# Redesigning a Nanobody Against an Archaeal RNA 2',3'-Cyclic Phosphodiesterase

Target, RNA 2',3'-cyclic phosphodiesterase from Archaea: MKKLTRCFICIEFPEEVVKEVGRIQEQVSKVPFIGKLTELNNLHLTLKFLGEIDEEKIETVKKSLGEIQFKIMNTEIGKTGLFSRRKSPSIVWINIVGKEIFSLQNEIDIAMEKLGFMKEERFMSHITIARIKDTKEKDKFIKNIANIKVRDTKFKLDNFKLKSSDLRETGPIYDDIGVYFSKD

Starting binder, a nanobody, with both chains numbered sequentially: QVQLQQSGGGLVQAGGSLRLSCAASGRTSSDYSVGWFRQAPGKEREFVGGILWRFGVTTYADSVRGRFTISRDDAKATVYLQMNSLKPEDTAVYYCATNKRLLLLDGERYYDIWGQGTQVTVSS

This is the structural model for those sequences.
Amino acid sequence: MKKLTRCFICIEFPEEVVKEVGRIQEQVSKVPFIGKLTELNNLHLTLKFLGEIDEEKIETVKKSLGEIQFKIMNTEIGKTGLFSRRKSPSIVWINIVGKEIFSLQNEIDIAMEKLGFMKEERFMSHITIARIKDTKEKDKFIKNIANIKVRDTKFKLDNFKLKSSDLRETGPIYDDIGVYFSKD
Amino acid sequence: QVQLQQSGGGLVQAGGSLRLSCAASGRTSSDYSVGWFRQAPGKEREFVGGILWRFGVTTYADSVRGRFTISRDDAKATVYLQMNSLKPEDTAVYYCATNKRLLLLDGERYYDIWGQGTQVTVSS
Repeated sequence: MKKLTRCFICIEFPEEVVKEVGRIQEQVSKVPFIGKLTELNNLHLTLKFLGEIDEEKIETVKKSLGEIQFKIMNTEIGKTGLFSRRKSPSIVWINIVGKEIFSLQNEIDIAMEKLGFMKEERFMSHITIARIKDTKEKDKFIKNIANIKVRDTKFKLDNFKLKSSDLRETGPIYDDIGVYFSKD
Repeated sequence: QVQLQQSGGGLVQAGGSLRLSCAASGRTSSDYSVGWFRQAPGKEREFVGGILWRFGVTTYADSVRGRFTISRDDAKATVYLQMNSLKPEDTAVYYCATNKRLLLLDGERYYDIWGQGTQVTVSS
């Protein structure tokens, strides 16, 4: 009789970052592909996936996250990146640059390990902006991604969130479970 | 101008281990990837694995996953390919290659600069 909720911990972005990501997605689309652009209202930087957990565990997680103290994070949008699989483009992403993000992620990872979650082996500070199923112009697509110029966008982040995820036919629906603010 | 210098190959018995090195010179940025490729006699060159330098994020071909490990040494600007549990089918000339982007790609044509190649021979 336990309801399980898919949960994750993330950072979301101010409007100026969302606007620049939208502009970059337009550049990604200059070479046709089959796949999906990440919806702009779903943009986030995942700090940790928690999987499906019950309500009692969610409350324990919320208390643990509430004890984490961190400083305002000075960040900027970095360069575009690309992963391929089976010799085909797969994931287009943008690097998010900021030392404090790594420190926060590490503290979260340690706190969640104490609650029985597995530690992350690696953390890459990024936003996924497109998932590519296929493209007929693979070399042209890859070259296009490599040449995208990102406008200088510096910003501050003062919170992280615990969110739920519900996969619908129309795409994922995310809801806030908790919001955690920096001390400074 | 970036140059890649390889070392560490040789002859080893099946089940053994070798570590290949790929040292870069002339690099001015950490925004690059390094790929490892191999070419066995009579076969096309194939992807073995790669690393995004800035993050240490790695990927591997299915044929070597769990046996090969890619690592880096920032101070020496060197990428290593640690090869364990070697099999006769791993016999090949191994190449490292790099590109100047955050592009971790498994196709050889996407790499601009190549090392000279290192022979690895695994005897039964």

Every structure and every outcome here is computed, not measured: the rankings come from a model's own scoring of the interface.

## Trial 1: D31S and L104M

Problem: The baseline is the starting design. In the binder's CDR1, Asp31 becomes Ser, and in CDR3, Leu104 becomes Met. Does swapping a charge for a small hydroxyl, and one greasy side chain for a more flexible one, help?

Solution: The pair ranks worse, and the baseline stays. The model places neither version on the target reliably, so no contacts explain the result. Losing the negative charge at 31 may contribute, but that is an inference, and the two changes are not separated.

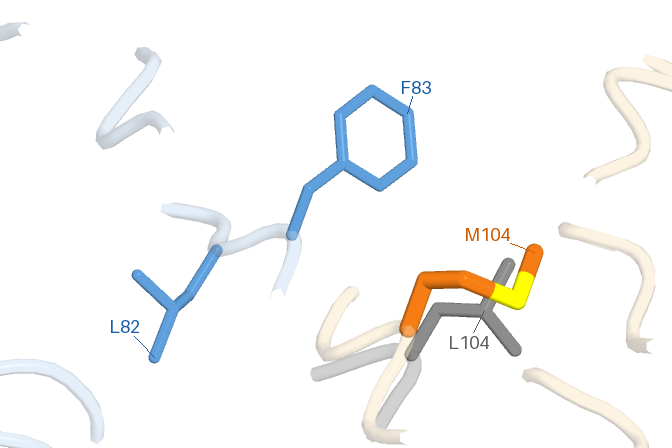
Close-up of L104M with target residues Leu82 and Phe83; the old side chain is gray, the new one orange and the target blue. These views use one predicted model apiece and draw its polar contacts as dashes; only those that persist from model to model count as bonds in the text.

## Trial 2: D106E and R109E

Problem: Both changes fall in the binder's CDR3. D106E keeps the negative charge on a longer side chain, while R109E turns a positive charge negative. Can the loop take both?

Solution: This double change is predicted to destabilize the complex, so the baseline is unchanged. Neither version has a dependable docked position to compare. The charge reversal at 109 is the more drastic step and a plausible cause, though only by inference.

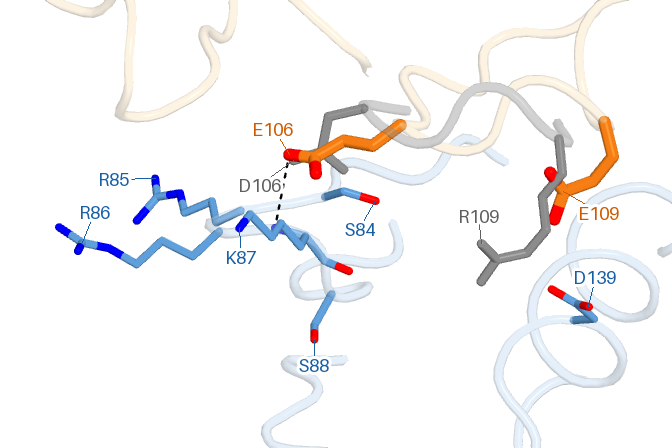
Close-up of D106E and R109E with target residues Ser84, Arg85, Arg86, Lys87, Ser88 and Asp139.

## Trial 3: F55W and L105F

Problem: Here two hydrophobic residues grow. Phe55 in the binder's CDR2 becomes Trp, and Leu105 in CDR3 becomes Phe. Is more aromatic surface an advantage?

Solution: The modelled interface deteriorates, and the baseline is kept. Hydrophobic character survives at both positions, so added bulk may be the difficulty. Without a trustworthy pose before or after, that remains a guess from size alone.

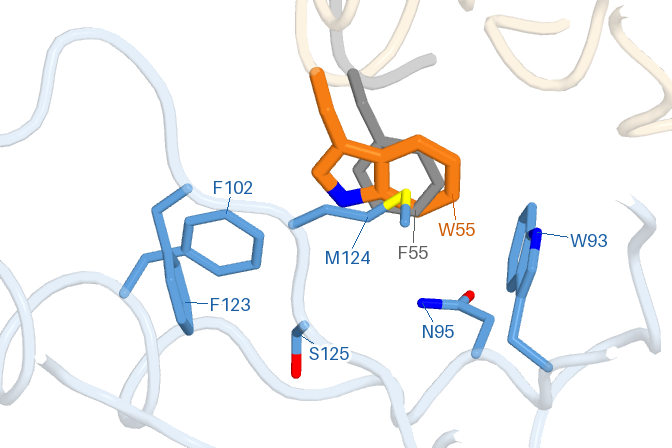
Close-up of F55W with target residues Trp93, Asn95, Phe102, Phe123, Met124 and Ser125.

## Trial 4: R101F and L102V

Problem: Neighbouring CDR3 residues change together. Arg101 loses its charge and becomes aromatic, and Leu102 is trimmed to Val. Does a greasier, more compact pair suit the target?

Solution: It ranks worse than the baseline, which carries on. Contacts offer no explanation, since the docking is uncertain on both sides of the comparison. A large hydrophobic ring at 101 may be unwelcome, but L102V could equally be responsible.

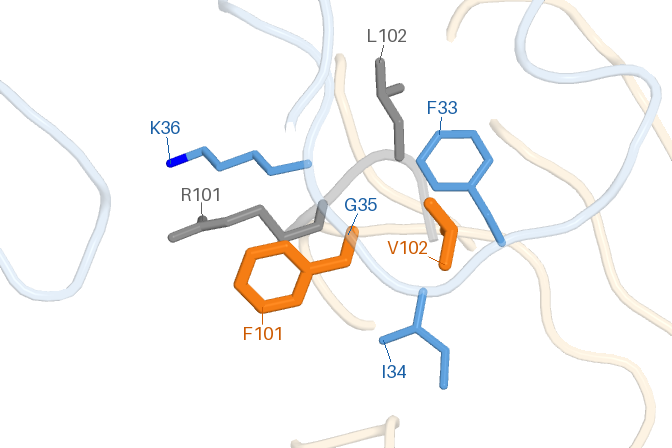
Close-up of L102V and R101F, the old binder laid onto the new pose, with target residues Phe33, Ile34, Gly35 and Lys36.

## Trial 5: K100E and L102V

Problem: L102V returns, now beside K100E, which replaces a positive CDR3 side chain with a negative one. How does the binder respond?

Solution: Again the complex is predicted to be destabilized, and the baseline does not move. L102V has now appeared in two losing pairs, which is suggestive but not proof. Reversing the charge at 100 may also hurt, and no reliable contacts exist to decide between them.

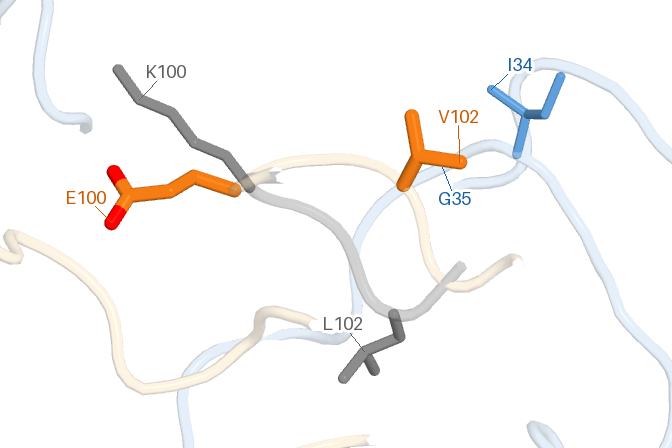
Close-up of L102V and K100E, the old binder laid onto the new pose, with target residues Ile34 and Gly35.

## Trial 6: R101F and R109D

Problem: R101F is tried again, this time with R109D. CDR3 gains an aromatic ring at one position and a negative charge in place of a positive one at the other. Is this a better combination?

Solution: No: it ranks worse, and the baseline is retained. As with R109E, the change at 109 reverses the charge, which may be costly. The model's placement is too unsure to show which partner matters.

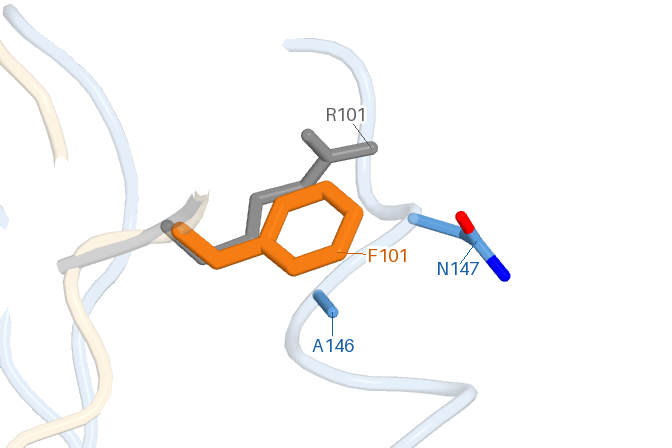
Close-up of R101F with target residues Ala146 and Asn147.

## Trial 7: D106S and R109G

Problem: Two charged CDR3 side chains are cut back. Asp106 becomes the small, polar Ser, and Arg109 becomes Gly, which has no side chain. Does the loop need those charges?

Solution: The modelled interface deteriorates without them, so the baseline stands. One or both charges may be useful, an inference in keeping with the earlier changes at 109. No dependable contacts are available to confirm it.

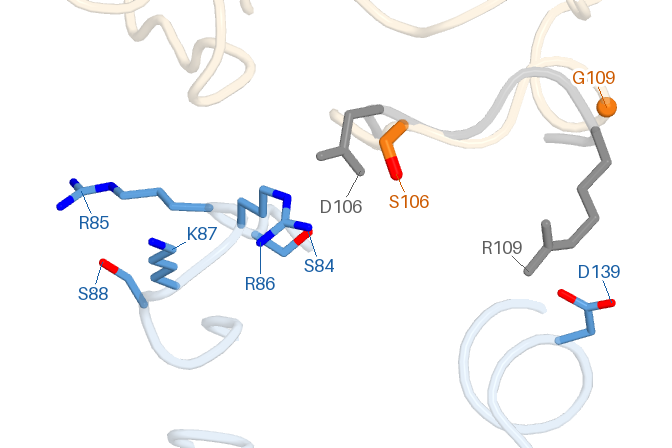
Close-up of D106S and R109G with target residues Ser84, Arg85, Arg86, Lys87, Ser88 and Asp139.

## Trial 8: F55H and L102D

Problem: Two hydrophobic binder residues become polar: Phe55 in CDR2 turns into His, and Leu102 in CDR3 into Asp. Would this target prefer more polar loops?

Solution: The prediction says not; the pair ranks worse and the baseline is kept. Putting a charge where a greasy side chain stood is a likely penalty, though this is inferred from chemistry and not from a reliable pose.

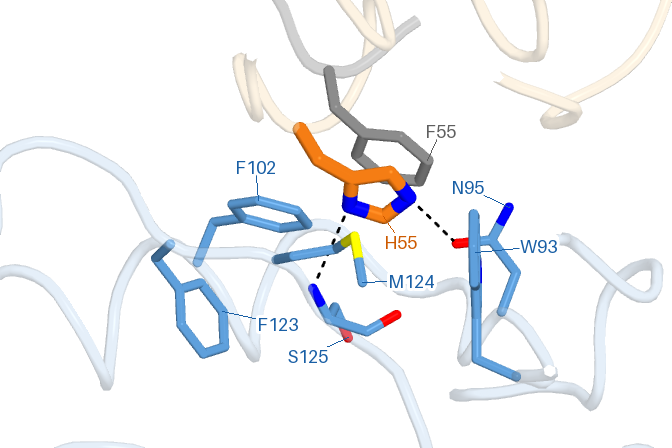
Close-up of F55H with target residues Trp93, Asn95, Phe102, Phe123, Met124 and Ser125.

## Trial 9: D31N and R109D

Problem: Asp31 in CDR1 becomes Asn, nearly the same shape but uncharged. In CDR3, R109D swaps positive for negative. What does altering both charges do?

Solution: It is predicted to destabilize the complex, leaving the baseline in place. Because Asn closely matches Asp in size, lost charge is the natural suspect at 31. R109D could account for the result by itself, however, and the uncertain docking cannot tell them apart.

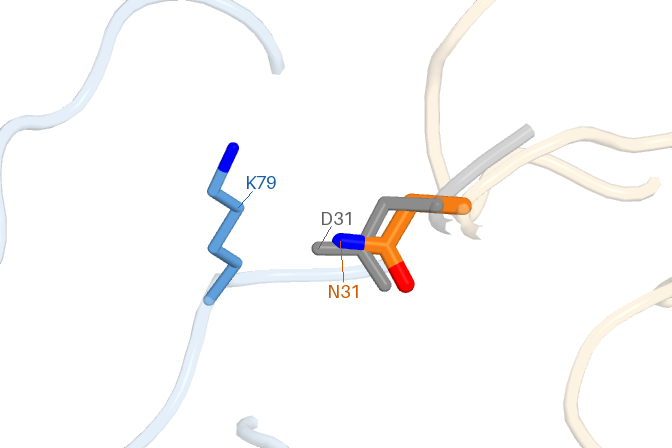
Close-up of D31N with target residue Lys79.

## Trial 10: G56K and R109Y

Problem: Gly56 in CDR2 gains a long, positive side chain, while Arg109 in CDR3 exchanges its charge for an aromatic ring. Is it useful to move a positive charge between loops in this way?

Solution: This version ranks worse, and the baseline remains. Tyr at 109 offers size and a hydroxyl but no positive charge, which may be what is missing. Crowding at 56 is just as possible, and no firm contacts settle it.

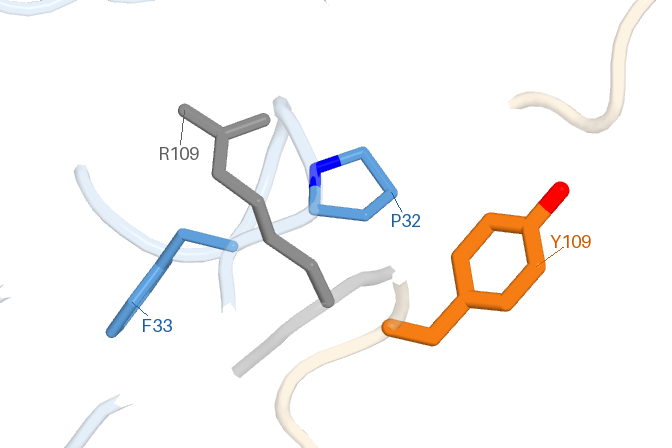
Close-up of R109Y, the old binder laid onto the new pose, with target residues Pro32 and Phe33.

## Trial 11: L102W and L105F

Problem: Two CDR3 leucines are enlarged into aromatics, Leu102 to Trp and Leu105 to Phe. Could the loop hold the target better with broader hydrophobic faces?

Solution: The modelled interface deteriorates, and the baseline continues. Excess bulk is a reasonable inference, since both replacements are still hydrophobic. Which one is at fault stays open, because neither version is placed with confidence.

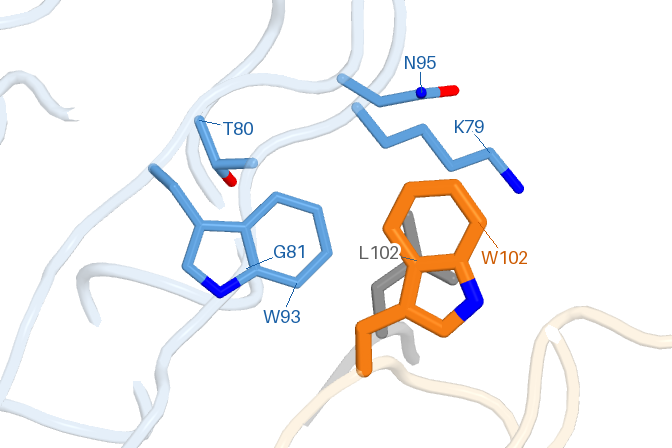
Close-up of L102W with target residues Lys79, Thr80, Gly81, Trp93 and Asn95.

## Trial 12: L52I and R109E

Problem: Leu52 in CDR2 becomes Ile, a hydrophobic residue of the same size but different branching. R109E in CDR3 reverses a charge once more. Does the pair gain anything?

Solution: It ranks worse, so the baseline is not replaced. R109E again offers a simple possible reason, the swapped charge. The effect of L52I is hidden behind it, and the unsettled pose gives no further clue.

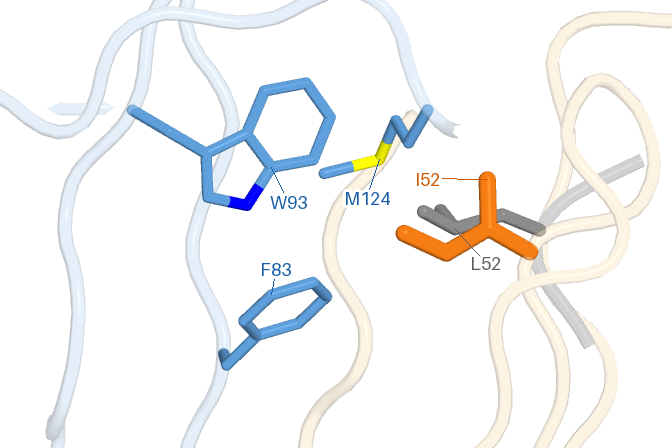
Close-up of L52I with target residues Phe83, Trp93 and Met124.

## Trial 13: S30N and L103Y

Problem: Ser30 in CDR1 becomes the larger, polar Asn. Leu103 in CDR3 becomes Tyr, which adds an aromatic ring and a hydroxyl. What do these bring?

Solution: The complex is predicted to be strongly stabilized, and this design becomes the baseline. Tyr103 now hydrogen-bonds to the target's Thr80 and to the backbone of Ala146, while its ring lies against Gly81, Leu82 and Ala146. Leu could pack but could not form side-chain hydrogen bonds, which may explain much of the gain. Asn30 has no lasting contact with the target, though its share is not tested separately.

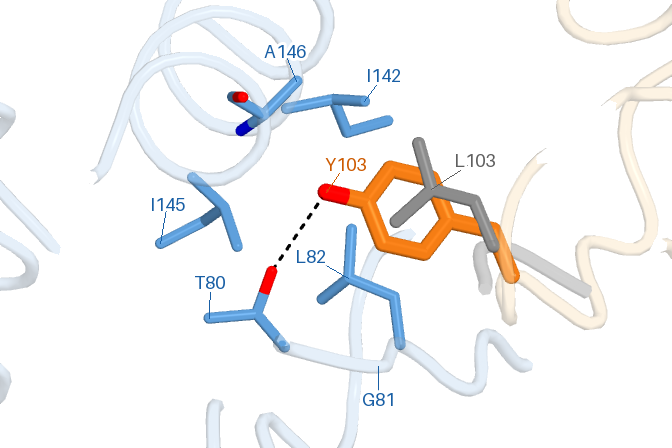
Close-up of L103Y with target residues Thr80, Gly81, Leu82, Ile142, Ile145 and Ala146.

## Trial 14: R101G and L104I

Problem: In CDR3, Arg101 is stripped to Gly, and Leu104 becomes its isomer Ile. Can the new baseline spare the original side chains?

Solution: It ranks far worse, and the baseline holds. There, Arg101 packs against the target's Ala146 and hydrogen-bonds to its backbone; Leu104 pairs backbone to backbone with Leu82 and Ser84 and rests on Phe83. With both changes the model loses its confident placement altogether. The altered shape at 104 may fit Phe83 less well, but the pair cannot be untangled.

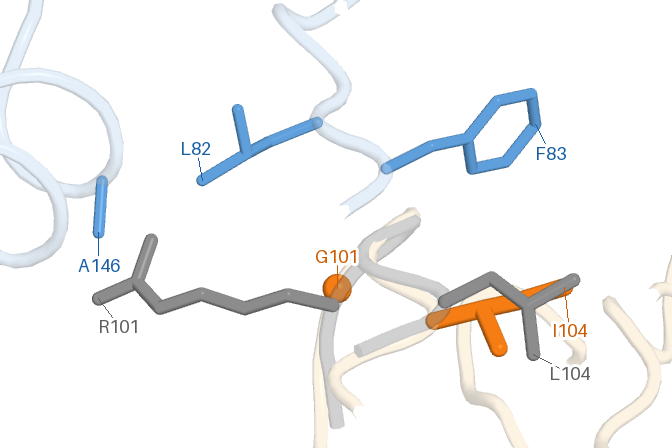
Close-up of L104I and R101G with target residues Leu82, Phe83 and Ala146.

## Trial 15: R54E and R109K

Problem: Arg54 in CDR2 becomes Glu, reversing its charge. Arg109 in CDR3 becomes Lys, which keeps the positive charge on a slimmer side chain. Is either exchange worthwhile?

Solution: Together they rank better and form the new baseline. Arg109 packs on the target's Asp139 and makes a salt bridge with it; Lys109 keeps the salt bridge but not the packing. Residue 54 makes no stable contact in either form. Elsewhere, the binder's Asp62 gains a salt bridge with Arg86, and Tyr103 adds a hydrogen bond to the backbone of Ile145. Retained positive charge may explain why Lys is tolerated, but not why the design improves.

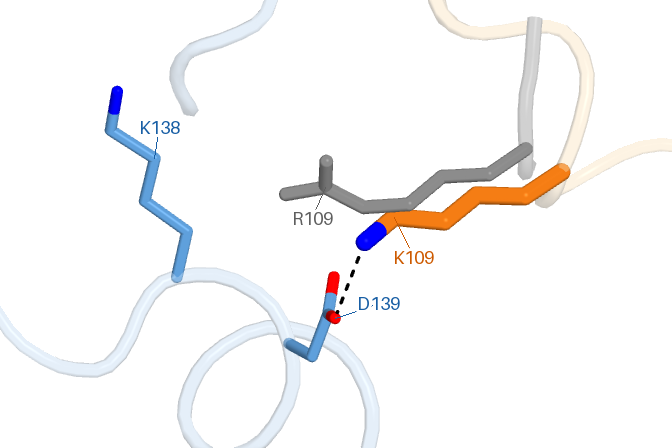
Close-up of R109K with target residues Lys138 and Asp139.

## Trial 16: T58S and R101S

Problem: Thr58 in CDR2 loses a methyl group as Ser, and Arg101 in CDR3 becomes a small, uncharged Ser. What follows from trimming both?

Solution: The modelled interface improves, and the baseline moves to this design. Yet Arg101's packing and hydrogen bond at Ala146 disappear, with Ser101 making no steady contact, and residue 58 touches nothing consistently before or after. Tyr103 also holds Ala146, so Arg101 may be dispensable; the gain itself is not explained by the contacts.

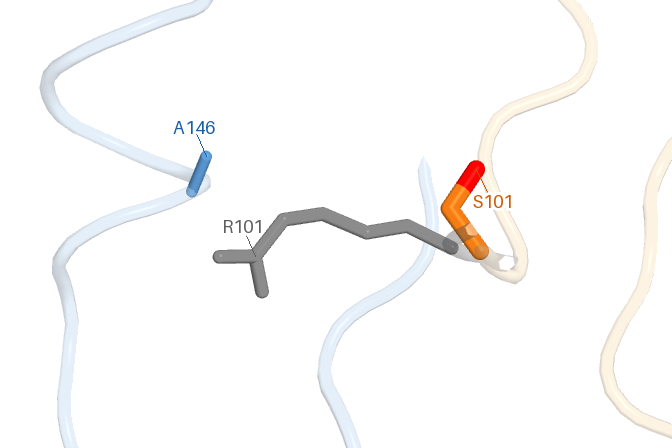
Close-up of R101S with target residue Ala146.

## The Final Design

The last baseline is the best design overall. It ranks far better than the start, with a predicted interface of moderate confidence.

Final binder: QVQLQQSGGGLVQAGGSLRLSCAASGRTSNDYSVGWFRQAPGKEREFVGGILWEFGVSTYADSVRGRFTISRDDAKATVYLQMNSLKPEDTAVYYCATNKSLYLLDGEKYYDIWGQGTQVTVSS

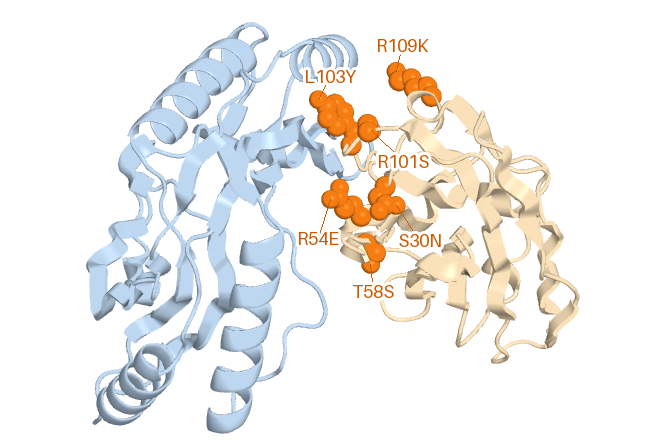
The whole final complex, target pale blue and binder pale orange, with the side chains that differ from the start as orange spheres.

## What This Target Wants From a Binder

The predictions favor a CDR3 that lies along the target strand around Leu82 and Ser84. Tyr103 is its clearest asset, combining ring packing with hydrogen bonds to Thr80 and to the backbones of Ile145 and Ala146. Leu102, Leu104 and Leu105 supply medium-sized hydrophobic contacts, reaching Trp93 and Asn95, Phe83, and Leu82 and Ile142 respectively. Every substitution tried at these three leucines ranks worse, but always alongside another change, so keeping Leu is sensible rather than proven.

Charge matters around them. Position 109 favors a positive side chain facing Asp139: Lys does well, while Glu, Asp, Gly and Tyr all appear in losing pairs. Asp106 hydrogen-bonds to Ser84 and to the backbones of Arg86 and Lys87, and neither Glu nor Ser replaces it successfully, though 109 changes at the same time. Asp31 and Asp62 form salt bridges with Lys79 and Arg86, which favors negative charge there. Tyr110 adds a hydrogen bond to Asp139 and packing on Ile142.

CDR2 favors hydrophobic side chains: Leu52 against Phe83 and Trp93, Phe55 against Phe102 and Met124, and Val57 against Met124. Gly56 contributes a hydrogen bond from its backbone to Arg122, so a side chain there has little evident purpose.

The predictions advise against negative charge at 109, a charge at 102, and extra bulk at 55, 102 or 105, each with the doubt that paired changes leave. At 101, small, polar Ser is acceptable, Phe is not favored, and Gly is unresolved because it is tried only with L104I.